# Fitting a helix to an acidic, partly nonpolar surface

A surface that mixes acidic side chains with aromatic and aliphatic ones poses a problem for a binder, which has to cover the nonpolar patches without stranding nearby charges away from water. Here that surface belongs to a DUF86 domain-containing protein from Methanosarcinales, and the binder is a helical miniprotein of 92 residues. All structures and binding outcomes below come from computation, and none has been measured.

Target sequence: MELNEDRKSRYHSKIGYILEKMYSLPDNTAVLDELEIDGVLYRVQTSIEAAMDLAAMLVRDIGIEVGDDYDNIETLKEKKVIGAELAEELKRLNGMRNAIVHKYGGVNTELILQNLEIIKETLQIFVEIIEGELI

Starting binder: NADDERRDRRRRRRFKAILYRAYYFLRVGLRYVKDDEDLQEKLKSAIGEVKELIKILDNNDDIDIDTLEKKFDAVLDSVAEVAEKLKEYAKQ

Predicted complex (target, then binder):
């Protein structure tokens, strides 16, 4: 895959965003007030959205038709860019993002907050893989 | 008091988040630079400074926040100098 430097810069910008937001999250969520919890949920939401954008960008740049977020994850798995375990984890993250967006339907905020480390680890592994594709 | 502690924890998290982003861009820069040993050494030095401060943030809850901020600002100054040299390198 060959990309011009402007396209690579767009990838790096989204990767940097994800890393900054994930490492801005608190270690202890039990002491957070309601506004701080909303801030955590927003950072989780927007980081997952940026990860889904990276998946879509890569699907396009390897010459495949871009689908929805779940389609793009599956495409990267089928092309062996990501393994099956990471693909499943990314789909779970996309499910969490969808739940946050539609939280009027009873999002389990506590479950999301309890899984912040898993979310960070999944996104870290994914952005490392994406960065590897840009070399 | 409790408000001060909450503010200090937020500042520490913000420092760490910025350092991880800086670390990422420095590593990308180091890979990009092929034929300039002086710039490679400056990049490695800046990476080392960033990693050391991340380690302090991860392991040392006793360090005073104002001292930590001074260390943070010094590291960011080093990163900014190297980033400027990277811009000049990219123009060649």
């Amino acid at each position: 895959m060959e990309l011009n430097e402007d396209r690579k810069s767009r990838y790096h910008s989204k990767i940097g965003y994800i890393l900054e937001k994930m490492y801005s999250l608190p270690d202890n969520t039990a002491v957070l007030d309601e506004l701080e919890i909303d801030g955590v949920l927003y950072r989780v939401q927007t980081s997952i959205e940026a990860a889904m954008d990276l998946a879509a960008m890569l699907v396009r740049d390897i010459g495949i038709e871009v689908g929805d977020d779940y389609d793009n994850i599956e495409t990267l798995k089928e092309k062996k860019v990501i393994g099956a375990e990471l693909a499943e984890e990314l789909k779970r993250l996309n499910g969490m993002r969808n739940a946050i967006v539609h939280k009027y339907g009873g999002v389990n905020t506590e479950l999301i907050l309890q899984n912040l480390e898993i979310i960070k680890e999944t996104l870290q592994i994914f952005v490392e893989i994406i960065e590897g594709e840009l070399i | 008091n409790a408000d001060d502690e909450r503010r200090d924890r937020r500042r520490r998290r913000r420092f760490k988040a910025i350092l991880y982003r800086a670390y990422y861009f420095l590593r990308v820069g180091l890979r990009y630079v092929k034929d300039d040993e002086d710039l490679q050494e400056k990049l490695k030095s800046a990476i080392g400074e960033v990693k050391e401060l991340i380690k302090i943030l991860d392991n040392n809850d006793d360090i005073d926040i104002d001292t930590l901020e001074k260390k943070f600002d010094a590291v960011l100054d080093s990163v900014a100098e190297v980033a400027e040299k990277l811009k000049e390198y990219a123009k060649q």

The binder lays its first helix along the target. Its Arg6 and Arg10 pair with target Glu36, its Tyr24, Phe25 and Val28 gather around target His12, and its Arg31 reaches target Glu131. Each design is compared with the incumbent, the best so far, which stays in place unless beaten.

## The two ends of the binding helix

When R6K+A17V+R31Q is introduced into the starting binder, predicted binding weakens. In the incumbent, binder Arg6 supplements its salt bridge with a hydrogen bond to the backbone of target Val31, Ala17 nestles against target Glu20, Tyr23 and Ser24, and Arg31 touches target Ile135 as well as Glu131. Glutamine removes a charge and valine adds bulk, but the variant has no reliable pose and the blame cannot be divided.

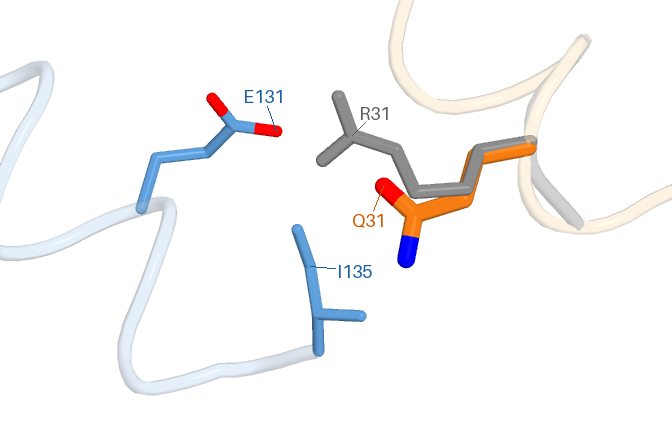
R31Q overlaid on the earlier pose near target Glu131 and Ile135, with the old side chain gray, the new one orange and target residues blue. The close-ups each come from a single predicted structure, whose polar contacts are dashed; the text counts only contacts that most of the models share.

What R6W produces is weaker predicted binding, with no well-defined complex. Tryptophan cannot form a salt bridge with target Glu36, which suggests that size is no substitute for arginine's charge and hydrogen bonding.

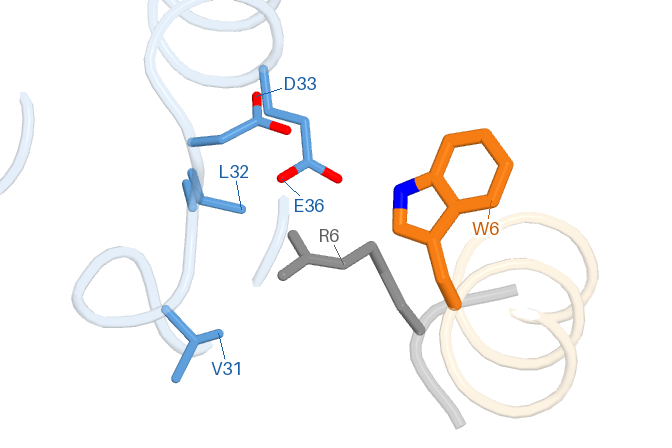
R6W overlaid on the earlier pose beside target Val31, Leu32, Asp33 and Glu36.

## The patch around target His12

Binding after K16R+I18A+F25Y is predicted to be weaker. Binder Lys16 and Ile18 only graze target Tyr23 and Glu20, respectively, whereas Phe25 rests on target His12 and Gly16. An added hydroxyl could crowd that spot, but the uncertain pose leaves any of the mutations suspect.

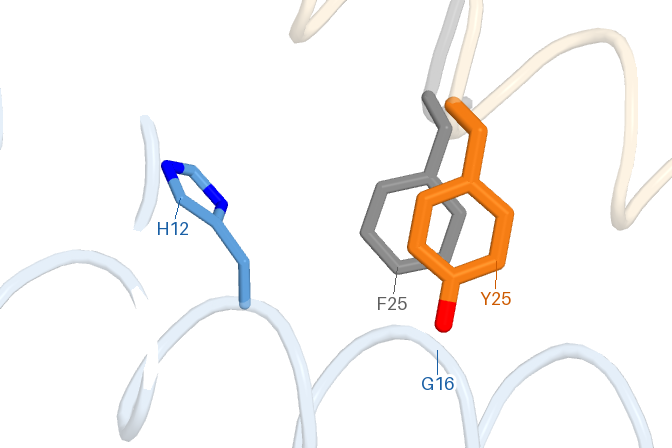
F25Y beside target His12 and Gly16.

When F25H enters alone, predicted binding improves greatly, and this design becomes the incumbent. Binder His25 keeps the contact with target His12 and gives up the one with Gly16, while binder Arg6 gains a salt bridge to target Asp33. A smaller, more polar ring may suit these surroundings better and let the helix settle.

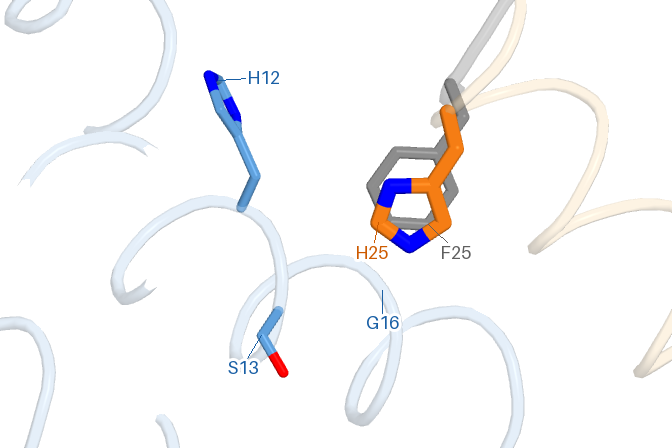
F25H beside target His12, Ser13 and Gly16.

## The middle and flanks of the helix

What R13Q+A17M produces is a drop in predicted binding, along with a different pose. Binder residue 13 loses its contact with target Pro26, and Met17 lies against target His12, Ile15 and Gly16, away from alanine's former partners. Methionine may be too long for the original seat, though the loss of arginine could also contribute.

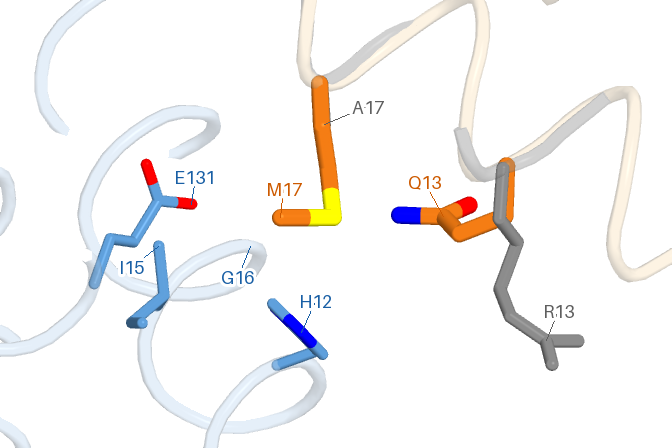
A17M and R13Q, with the old binder overlaid on the new pose, near target His12, Ile15, Gly16 and Glu131.

Binding after R13F+R31L is expected to be far weaker, and the binder's placement becomes uncertain. The binder arginines being replaced touch target Pro26 and Ile135, so nonpolar substitutes look plausible. Leucine, however, forfeits the salt bridge to target Glu131, one possible cause of the decline.

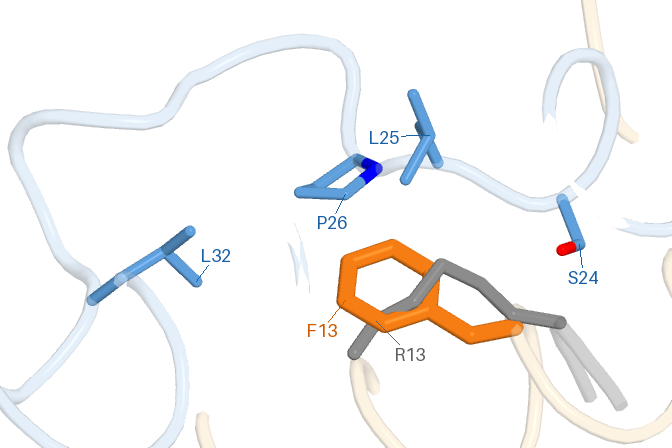
R13F beside target Ser24, Leu25, Pro26 and Leu32.

When I18K is made in the incumbent, modelled binding falls sharply. Binder Ile18 only brushes target Glu20, and although lysine might seem a natural partner for that acid, no dependable pose emerges.

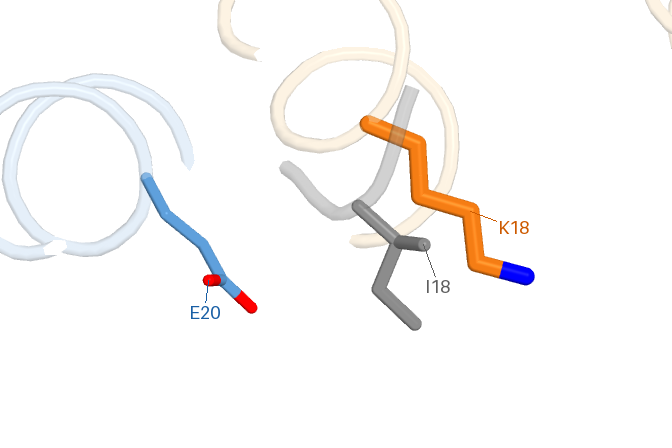
I18K beside target Glu20.

What R27K produces is much weaker predicted binding, again without a reliable pose. Binder Arg27 has no persistent target contact in this incumbent and lysine keeps its charge, so the contacts do not explain the loss.

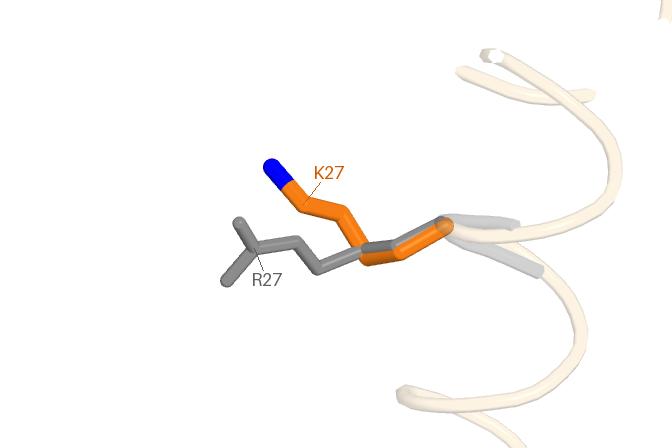
R27K overlaid on the earlier pose, with no target residue close enough to draw.

Binding after I18T is computed to be far weaker. Threonine skims target Glu20 just as isoleucine does, so the contacts offer no explanation. Isoleucine's larger nonpolar side chain may help support the binder's own helix.

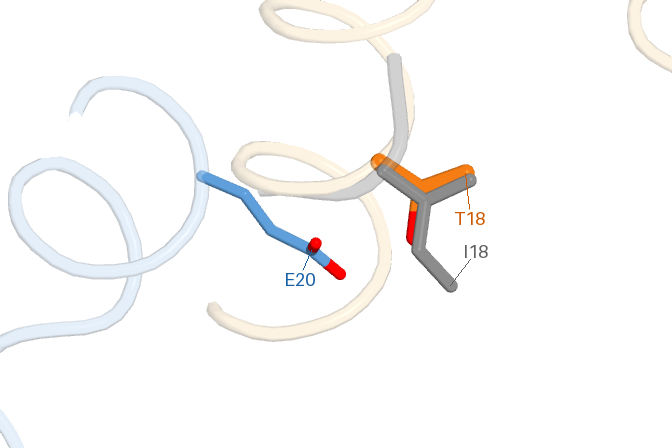
I18T beside target Glu20.

When R6H+I18R+Y24M is introduced, predicted binding deteriorates badly and the pose is unresolved. Binder Arg6 had bridged target Asp33 and Glu36, a role that mostly neutral histidine fills poorly. Binder Tyr24 had hydrogen-bonded to target His12 while packing against it, Ile15, Leu19 and Glu131, and methionine has neither its ring nor its hydroxyl.

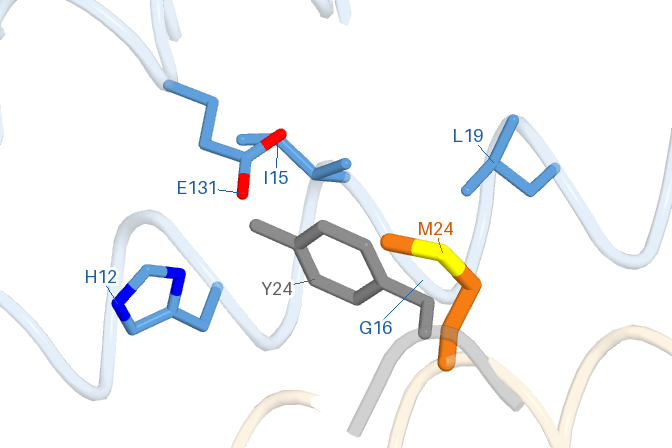
Y24M overlaid on the earlier pose among target His12, Ile15, Gly16, Leu19 and Glu131.

What I18R produces by itself is also far weaker predicted binding, with no settled pose. The preceding loss therefore says little about its other mutations. In this incumbent, neither positive side chain at binder position 18 profits from nearby target Glu20.

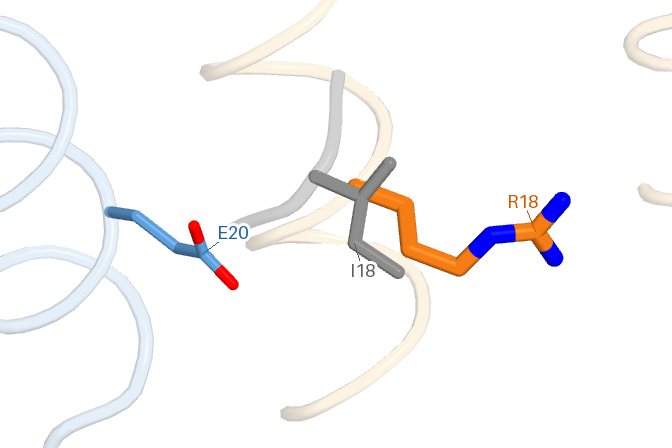
I18R overlaid on the earlier pose beside target Glu20.

## Opposite target Glu20, Tyr23 and Ser24

Binding after A17G+I18K+K70S is predicted to be much stronger, making this the new incumbent. Binder Gly17 touches target Glu20, Tyr23 and Ser24 more lightly than alanine did, Lys18 only grazes Glu20, and position 70, on the third helix, has no steady contact before or after. Binder Arg21 gains a hydrogen bond to the backbone of target Ser13 and packs against target Tyr17, while binder Arg6 regains its bond to the target Val31 backbone.

Removing a methyl group may let the helix seat more favorably, though no design isolates A17G or K70S. Notice that I18K, costly alone, appears in a winning combination: a gain does not vouch for every mutation in it.

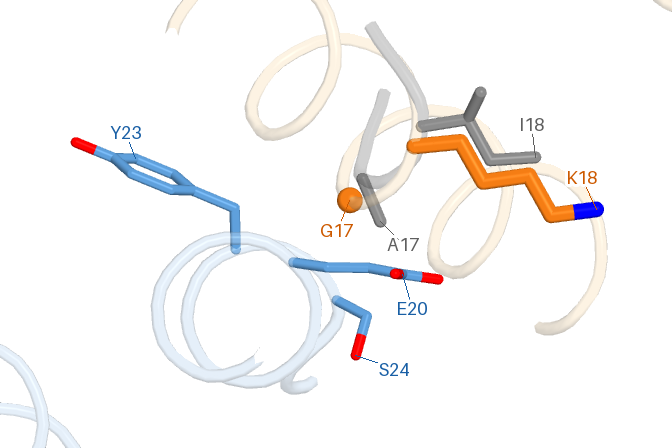
A17G and I18K beside target Glu20, Tyr23 and Ser24.

When R14Q+K18I is introduced, predicted binding improves, and this design takes over as the incumbent. The restored binder Ile18 now packs against target Glu20. Binder Gln14 drops arginine's slight contact with target Ser24 but still brushes target Arg43, perhaps easing repulsion between like charges. Either mutation could account for the gain, which comes although binder Arg6 lets go of target Asp33 and binder Arg21 loses its bond to target Ser13.

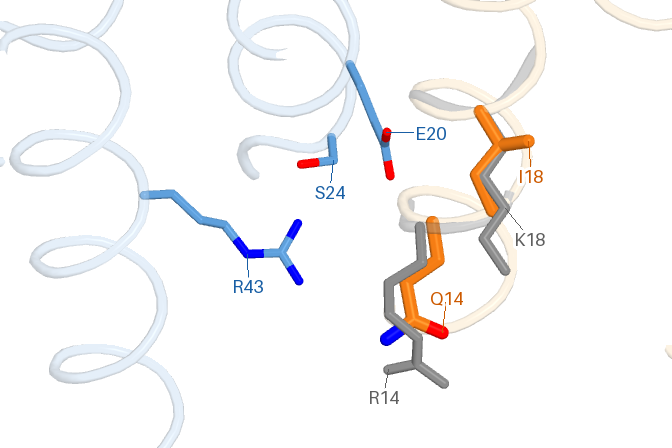
R14Q and K18I near target Glu20, Ser24 and Arg43.

What G17N produces is a large loss of predicted binding and no trustworthy pose. Binder Gly17 lies just against target Glu20, Tyr23 and Ser24, where asparagine probably lacks room. That reading fits the poorer designs containing valine or methionine here.

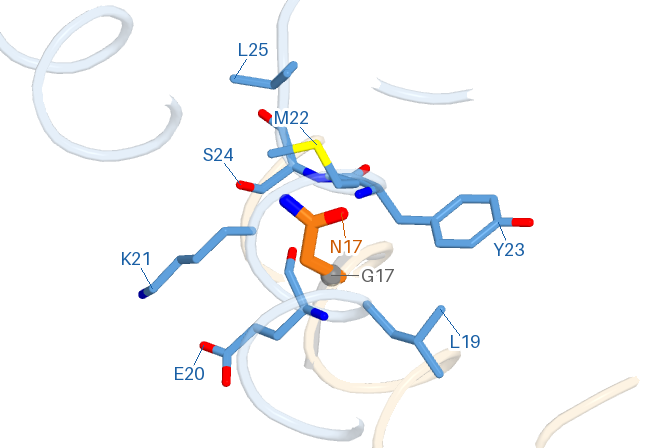
G17N overlaid on the earlier pose beside target residues Leu19 through Leu25.

## The arginines and rings along the helix

Binding after R10H is predicted to be about the same, so the incumbent stays. Binder residue 10 trades its salt bridge with target Glu36 for a glancing contact with target Arg43. Meanwhile binder Arg13 pairs with Glu36 and binder Arg6 picks up target Asp33, so neighboring arginines appear to compensate.

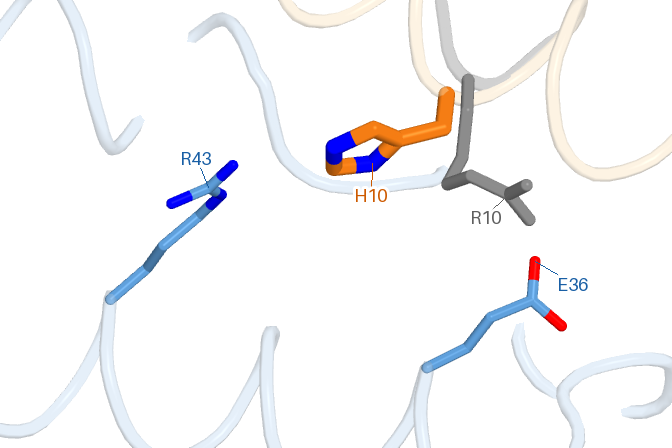
R10H near target Glu36 and Arg43.

When R6K+R9G+V28I is introduced, modelled binding weakens greatly. Binder Lys6 keeps none of arginine's hold on target Val31 and Glu36, and Gly9 loses a light touch on Val31. Binder residue 28 leaves target His12 and merely skims target Gln124 and Glu128, while binder Arg31 and Tyr32 lose their packing on target Ile135 and Glu5, respectively. Both ends of the helix suffer, with no single mutation clearly responsible.

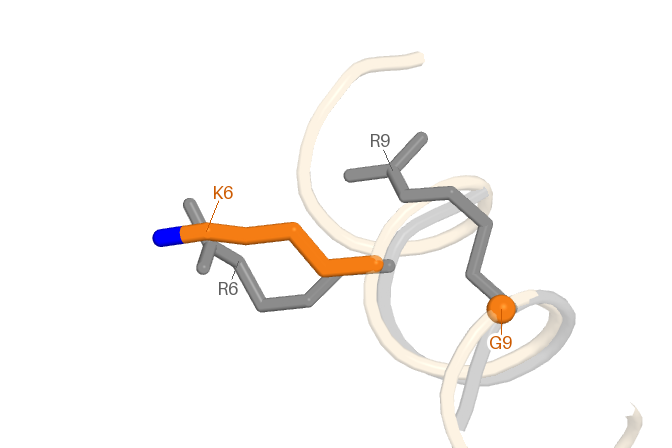
R6K and R9G, with the old binder overlaid on the new pose and no target residue close enough to draw.

What R13K+Q14P+H25L produces is far weaker predicted binding in a shifted pose. The binder loses the contacts of Arg13 with target Ser24 and Pro26, Gln14 with target Arg43, and His25 with target His12, and its Arg6 disengages too. Proline disrupts helical hydrogen bonding and is a likely contributor, so this is no clean test of lysine or leucine.

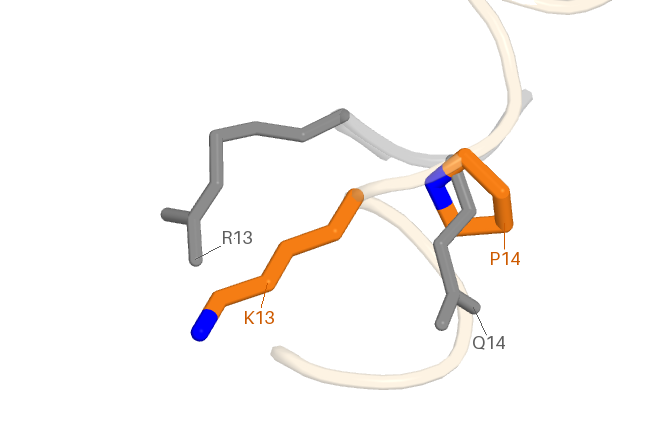
R13K and Q14P, with the old binder overlaid on the new pose and no target residue close enough to draw.

Binding after R6T+Y24K+R31W is expected to be much weaker. The binder adopts another pose in which none of the new side chains holds the target. Stripping the salt bridges to target Glu36 and Glu131 at these positions, together with the ring against target Ile15 and Leu19, plausibly leaves too little to fix the helix.

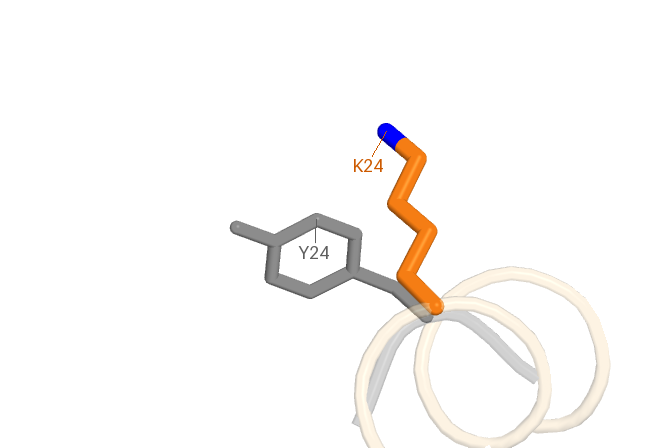
Y24K, with the old binder overlaid on the new pose and no target residue close enough to draw.

When Y20F is introduced, predicted binding is essentially unchanged, and the incumbent is retained. Either binder ring packs against target Tyr23, suggesting that the hydroxyl contributes little.

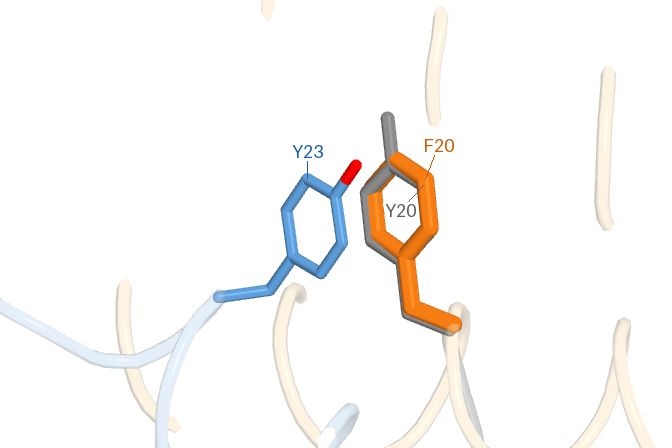
Y20F beside target Tyr23.

## The whole interface

The best design carries R14Q+A17G+F25H+K70S, with Ile18 back as it began. It is predicted to bind far better than the starting binder, through a confidently modelled interface.

Final binder: NADDERRDRRRRRQFKGILYRAYYHLRVGLRYVKDDEDLQEKLKSAIGEVKELIKILDNNDDIDIDTLESKFDAVLDSVAEVAEKLKEYAKQ

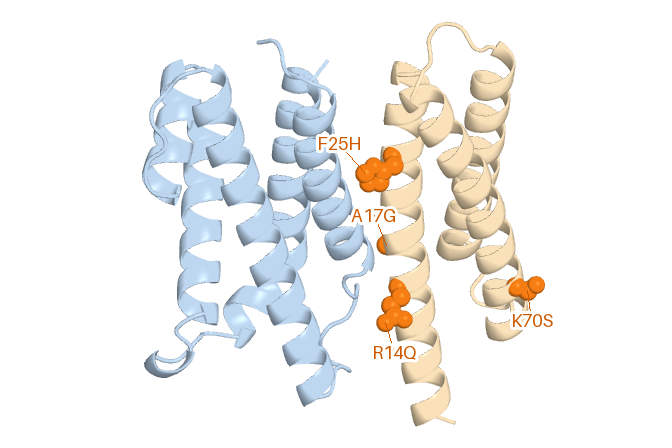
The final complex, with the target pale blue, the binder pale orange and side chains that differ from the start shown as orange spheres.

The predictions favor a helix with arginines at both ends. Binder Arg6 holds target Glu36 and the Val31 backbone, supported by Arg10, which can give way to histidine. At the other end, binder Arg27 and Arg31 both pair with target Glu131 in the final model, and even lysine at position 27 fares badly in an earlier incumbent.

Between those ends, the favored binder has Arg13 against target Ser24 and Pro26, an aromatic ring at position 20 against target Tyr23, and Arg21 paired with target Glu20. Binder Tyr24 covers target Ile15 and Leu19 and joins His25 and Val28 around target His12. Histidine at position 25 is the clearest individual gain, whereas the case for Tyr24 rests mainly on its contacts.

The models prefer very little side chain at binder position 17 and isoleucine at 18, and they accept neutral glutamine at 14 near target Arg43. They argue against bulk at 17, replacing Arg6, proline within the helix, and adding a positive charge at 18 simply because an acid lies nearby.